# Side-chain swaps in a nanobody against an anti-sigma factor antagonist

Target, an anti-sigma factor antagonist from Pseudomonadota: MTMEIQDADSVTVFTPIGRLDSNSSAGAEKQVAERIGAGAKRIVFDFSRLDYVSSAGLRVILMAAKQLRPLGGKLAICCMNAQIRDVFEMSGLLSLLVICDSRDAATSSVAG

Starting nanobody, numbered sequentially along the chain: EVQLVESGGGLVQAGGSLRLSCVASGIDISDKVMAWYRQPPGNERDWVATIITYIGFEADSVKGRFTVSRDNAKNTLYLQMNSLEPEDTATYYCWDSQHRIWGQGTLVTVSS

In silico complex, binder last:
Amino acid sequence: MTMEIQDADSVTVFTPIGRLDSNSSAGAEKQVAERIGAGAKRIVFDFSRLDYVSSAGLRVILMAAKQLRPLGGKLAICCMNAQIRDVFEMSGLLSLLVICDSRDAATSSVAG
Amino acid sequence: EVQLVESGGGLVQAGGSLRLSCVASGIDISDKVMAWYRQPPGNERDWVATIITYIGFEADSVKGRFTVSRDNAKNTLYLQMNSLEPEDTATYYCWDSQHRIWGQGTLVTVSS
């Protein structure tokens, strides 16, 4: 699994590619934690290239949100396919996380 | 064939405790998002709790009283319910994110 990382205007965008599962999540979690630890406080997860997320993959998102809370940081997720959105809905996560239809909307939500 | 079987329900007095079990067969729940829902008499199903890896989240209405957990070796999801109130009376269901299926439910009745 590959995850692209882009920084623009104090927003850090993580774009996981393919599958975020038990095989890939540890590496993704480390990359995210390092960026937040280095000062990134405005985080977007762009799911436009993500086909699948497992329980381990969702932990990456939740640990990022946990790390950001004491820092006053913000996190949004965008561009979910229908299958991933259903998992978030049925797991109760839609009401706990900021979910946007586009990268621009997600970037605006964490910037402002 | 994938099946989820809930058990552990029954009649309990207010203030009491119950532990619900959801035994899965035909799937391995270890890397799945699993959830508990409940359906009070005459009402729709409400989200109760979700477990992602070993991280549990409970709805605000039950937070501090209910705890979701799992035992991957037994392929079983649990819901520990403490300080039960009459408002907790419902049929409780478990849900599996991979196959998006429900169990048949286990009835919990809390008497005052």

All structures and effects on binding described here are computed predictions, not measurements.

## I55L + F57Y

With I55L + F57Y in CDR2, predicted affinity is about the same as for the starting nanobody. Leucine lies against target R59 as isoleucine did, while Y57 reaches target L62 and L96, where phenylalanine had no stable contact. The added contacts bring no evident gain, and the starting sequence remains the working design.

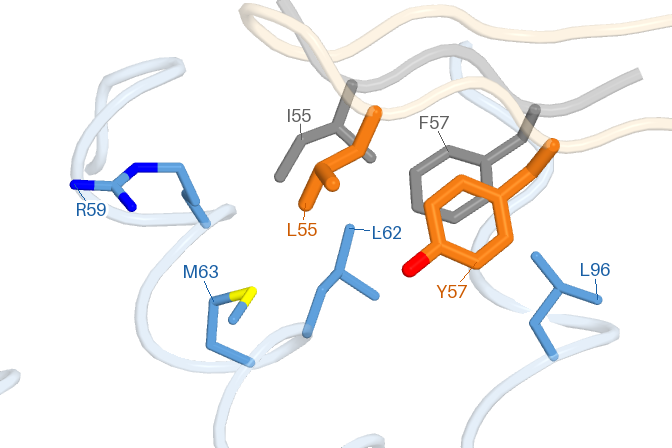
I55L + F57Y near target R59, L62, M63 and L96, with old side chains in gray, new ones in orange and target residues in blue. Here and below, any dashes link polar atoms that lie close in one sampled model; the text counts only contacts that most of the models share.

## S97D + R100V

The CDR3 swaps S97D + R100V leave predicted binding essentially unchanged. D97 only grazes target V87, which serine rested against, and V100 gives up arginine's salt bridge to target D86. Binder W95 gains contact with target S91, while binder D31 loses a backbone hydrogen bond to target S55. The salt bridge appears dispensable here, but neither swap is kept.

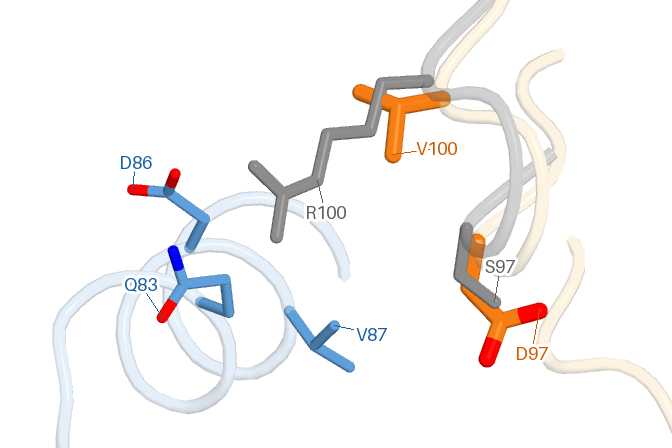
S97D + R100V beside target Q83, D86 and V87.

## T50N

T50N, in CDR2, is predicted to diminish binding sharply. Threonine sits against target S91 and hydrogen-bonds to its backbone, whereas the asparagine design cannot be placed reliably on the target. A longer amide probably cannot reproduce the geometry of that short hydroxyl, and T50 stays.

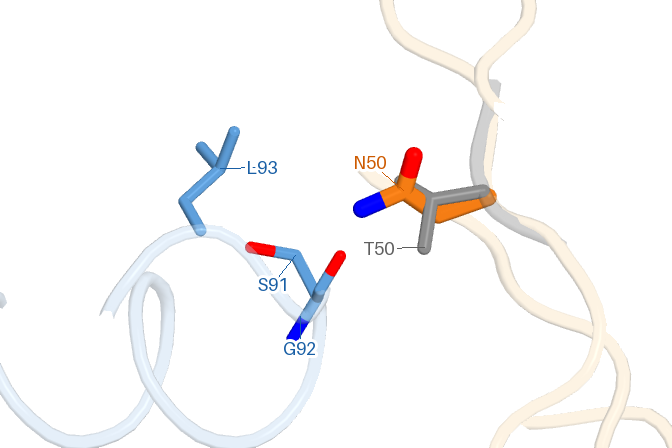
T50N overlaid on the earlier design's pose, with target S91, G92 and L93.

## I51L + I55F

Predicted affinity holds roughly steady with I51L + I55F. Binder position 51 loses only a marginal contact with target S55. F55 leaves target R59 for the nonpolar L62 and M63, and binder Y54 takes over at R59. This exchange of partners seems to balance out, and the pair is set aside.

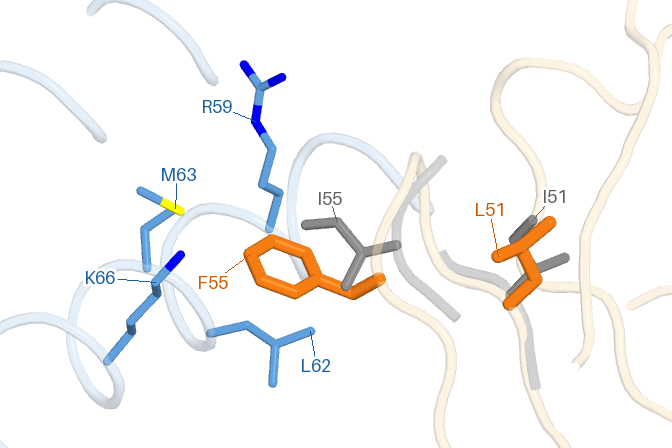
I51L + I55F with target R59, L62, M63 and K66.

## D31P + I55L

D31P + I55L is expected to hurt binding. In CDR1, D31 had hydrogen-bonded to target S54 and the backbones of S55 and A56, while I55 touched target R59; the new binding mode is uncertain. Because I55L was tolerated earlier, suspicion falls on proline, which constrains the loop and lacks a backbone NH. Both swaps are dropped.

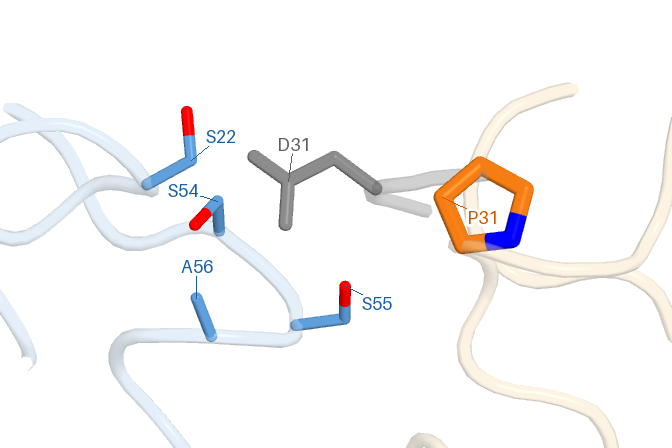
D31P near target S22, S54, S55 and A56.

## S97N + Q98D

Predicted affinity is much higher with S97N + Q98D. Where serine merely leaned on target V87, N97 hydrogen-bonds to the backbones of target V87 and S91. D98, replacing a glutamine with no lasting contact, meets target S54 and hydrogen-bonds to both the side chain and backbone of S55.

The nanobody also shifts. Its V33 gains a backbone hydrogen bond to target S55 and contacts with L58 and S91, while its D31, Y37 and W47 each lose some contact. Short polar side chains plausibly anchor CDR3, although their separate contributions are unresolved. This becomes the working design.

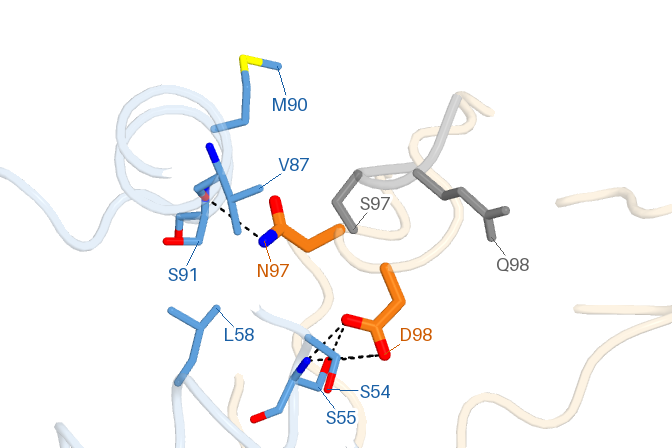
S97N + Q98D among target S54, S55, L58, V87, M90 and S91.

## I52L + D98N

Adding I52L + D98N makes predicted affinity fall steeply. I52 had rested on target L62 and L93, and D98 had bonded to target S55, but this design has no dependable modelled placement. An amide may be a poorer partner for S55 than a carboxylate, though the pair does not isolate that effect. Neither swap is retained.

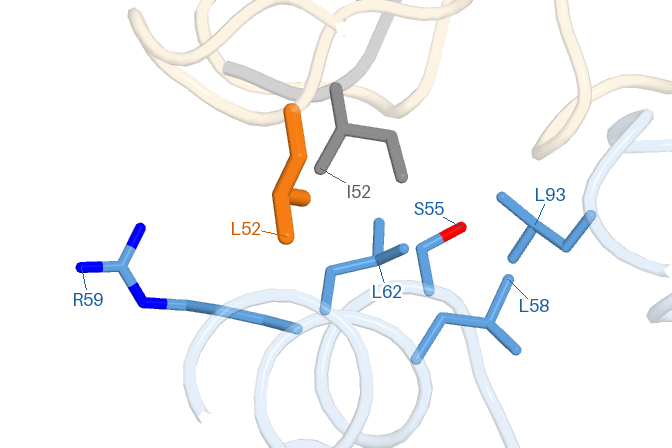
I52L with target S55, L58, R59, L62 and L93.

## V33E + A35R

The CDR1 pair V33E + A35R is expected to hurt binding severely. V33 had nestled against target S55, L58 and S91, and A35 had just reached target M90. The new pose is unresolved, but large, charged side chains would probably be hard to bury on this uncharged surface. The working design stands.

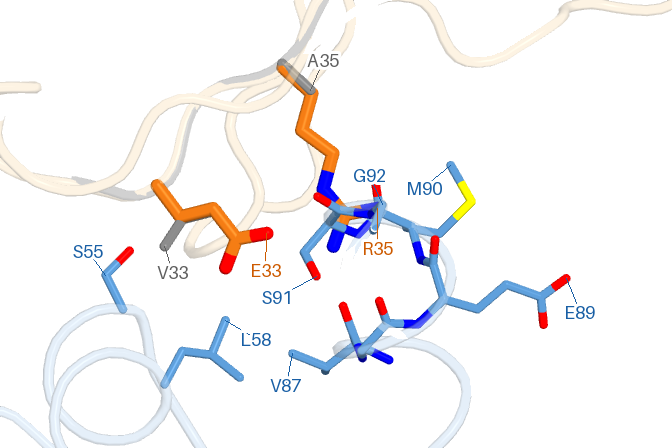
V33E + A35R overlaid on the earlier design's pose, with target S55, L58 and V87 through G92.

## K32Y + N97T

For K32Y + N97T, predicted affinity is far lower. Binder position 32 only brushes target S55 with either residue. T97 still touches target S91 but lacks asparagine's hydrogen bonds to the V87 and S91 backbones, a likely source of the loss. Elsewhere, binder I55 reaches target K66 and binder V33 leaves S91. The pair is discarded.

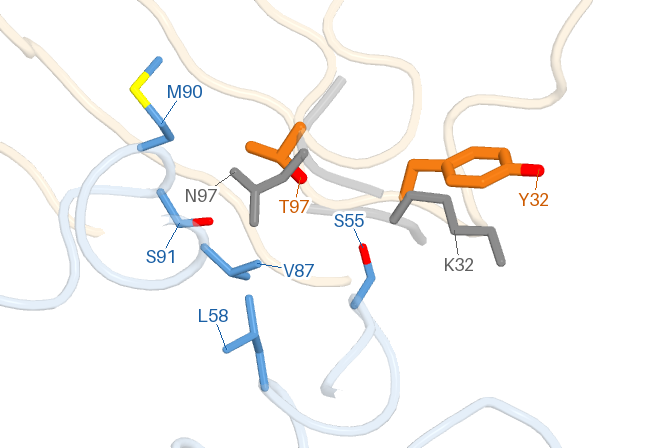
K32Y + N97T with target S55, L58, V87, M90 and S91.

## K32V

K32V alone is predicted to boost binding and joins the working design. Valine, like lysine, scarcely meets target S55. Binder I55 gains target K66 and binder V33 loses target S91, but both changes also occurred in the preceding design, so the contacts do not explain the gain.

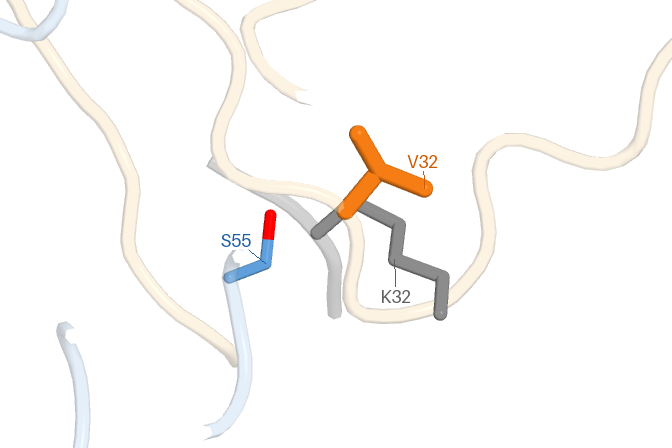
K32V beside target S55.

## N97L

Predicted affinity falls sharply with N97L. Leucine touches target S55, L58 and V87 but cannot hydrogen-bond through its side chain, and binder T50 and I52 lose contact with target S91 and L93, respectively. This single swap suggests that nonpolar contact cannot replace the amide's bonds to the target backbone. N97 stays.

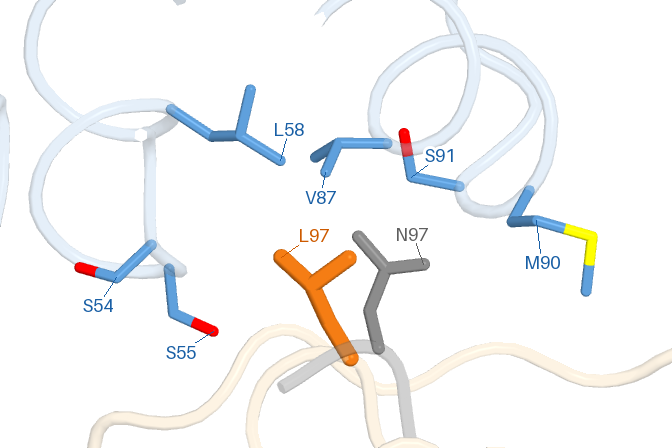
N97L among target S54, S55, L58, V87, M90 and S91.

## I52L + T53D

Predicted affinity rises with I52L + T53D, and both are carried forward. D53 turns threonine's simple contact with target R59 into a salt bridge. L52 keeps target R59 and L62 but releases L93, which binder T50 and F57 now touch. Binder R100 gains target M90, while I55 loses target K66.

The charge pairing is a plausible source of the gain. Leucine is evidently acceptable at binder position 52, which points toward D98N in the earlier I52L + D98N loss.

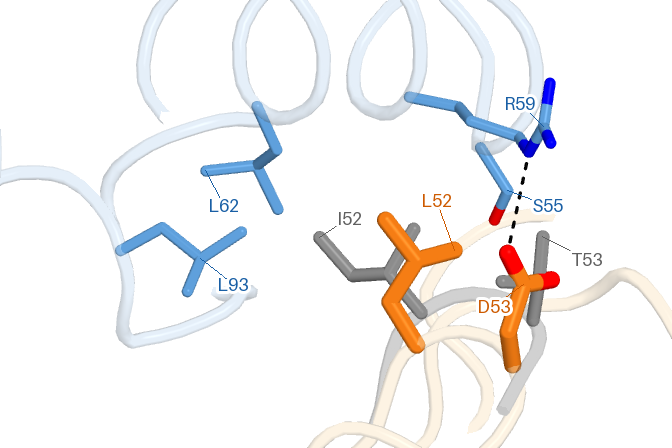
I52L + T53D with target S55, R59, L62 and L93.

## T50V + L52I

T50V + L52I is predicted to diminish binding greatly and is not kept. Valine resembles threonine in shape and still touches target S91, but loses the hydrogen bond to its backbone, even as binder W47 forms one. I52 regains target L93, while binder V50 and F57 lose it and R100 leaves target M90. Since isoleucine served in earlier working designs, the missing hydroxyl is the likelier cause, consistent with T50N.

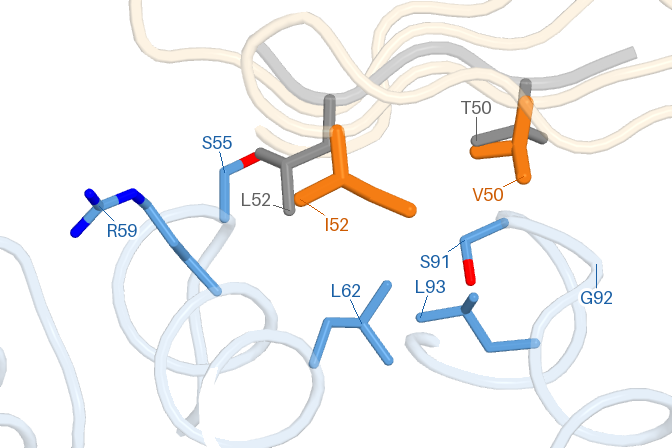
T50V + L52I with target S55, R59, L62, S91, G92 and L93.

## D31G + Y54E

D31G + Y54E makes little difference to predicted affinity. Binder position 31 only skims target S55 before and after, position 54 has no persistent partner either way, and binder V33 regains target S91. Both swapped side chains seem peripheral in this pose, and the working design is unchanged.

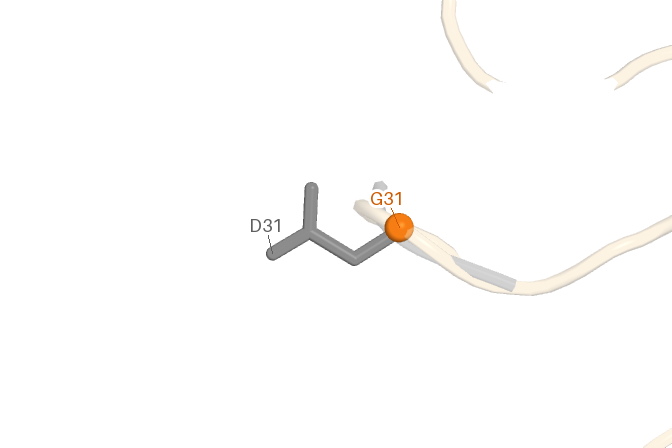
D31G, with no target residue near enough to be drawn.

## V33L + I55F

V33L + I55F is expected to help binding and is adopted. L33 preserves the backbone hydrogen bond to target S55, while its longer side chain moves from S55 and L58 to target S91 and L93. F55 lies across target L62, M63 and K66, where isoleucine made only glancing contact with the latter two. Binder Y54 gains a hydrogen bond to K66, whereas T50 and R100 lose some packing.

Larger hydrophobic groups may fill this surface better. However, I55F brought no gain alongside I51L, so any benefit from it may depend on its neighbors.

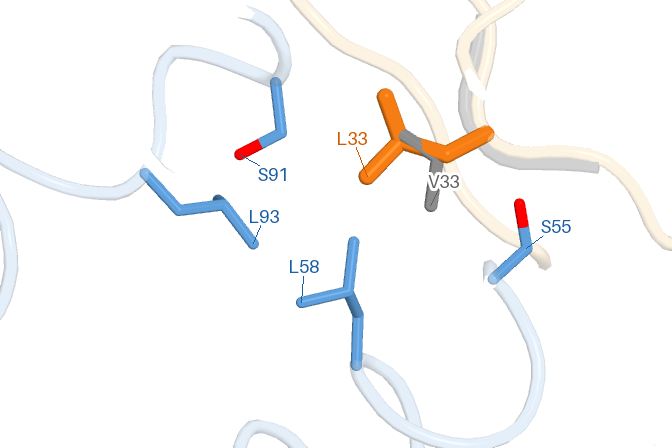
V33L with target S55, L58, S91 and L93.

## D31E + L52S

Predicted affinity is much lower with D31E + L52S, and the pair is rejected. E31 keeps the backbone hydrogen bond that D31 now makes to target R59. S52 still reaches R59 but loses target L58 and L62. Binder L33 trades target L93 for S55 and L58, and T50 settles back against target S91, while Y54 loses its bond to target K66 and F55 loses M63. A small polar serine probably leaves the hydrophobic patch underfilled.

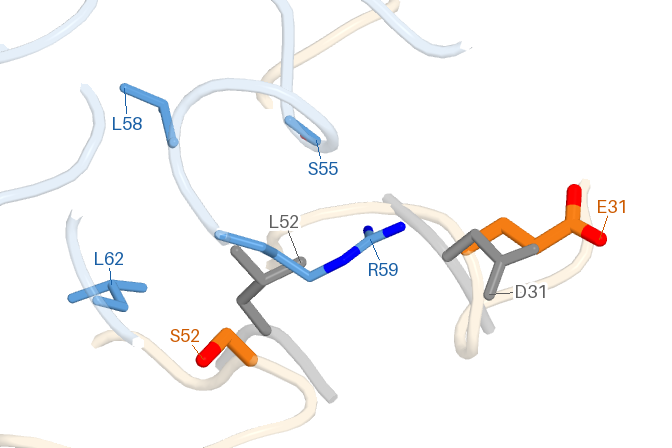
D31E + L52S with target S55, L58, R59 and L62.

## The resulting nanobody

The best design overall carries K32V + V33L + I52L + T53D + I55F + S97N + Q98D. Its predicted affinity is far higher than that of the starting nanobody, and its interface is modelled with confidence.

Final sequence: EVQLVESGGGLVQAGGSLRLSCVASGIDISDVLMAWYRQPPGNERDWVATILDYFGFEADSVKGRFTVSRDNAKNTLYLQMNSLEPEDTATYYCWDNDHRIWGQGTLVTVSS

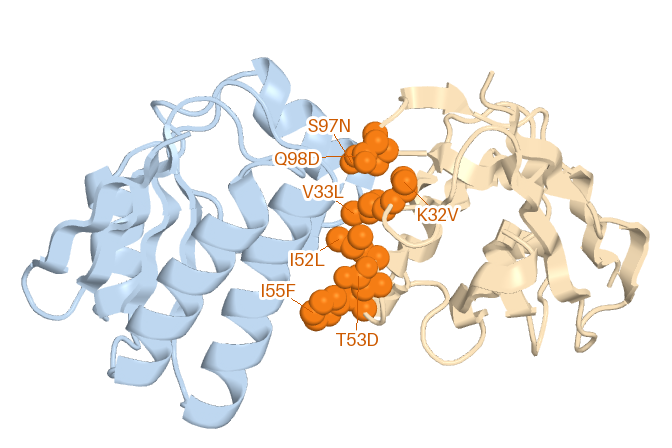
The whole final complex, with the target in pale blue, the nanobody in pale orange and side chains that differ from the start as orange spheres.

## What this target favors

The predictions favor short, well-placed polar side chains on the binder: T50 for the backbone of target S91, N97 for the backbone of V87, D98 for S55 and D53 for the charge of R59. Alongside them, hydrophobic L33, L52, F55 and F57 cover the target surface formed by L58, L62, M63, L93 and L96. Framework Y37 and W102, with CDR3 W95, surround target M90. Valine is preferred to lysine at binder position 32, for reasons the contacts leave open.

The clearest changes to avoid, each tested alone, are asparagine at binder position 50 and leucine at 97. Paired swaps also argue against valine at 50, threonine at 97, asparagine at 98, serine at 52, proline at 31 and charged residues at 33 and 35. Extra contact alone does not ensure higher predicted affinity, especially when it costs a hydrogen bond to the target backbone.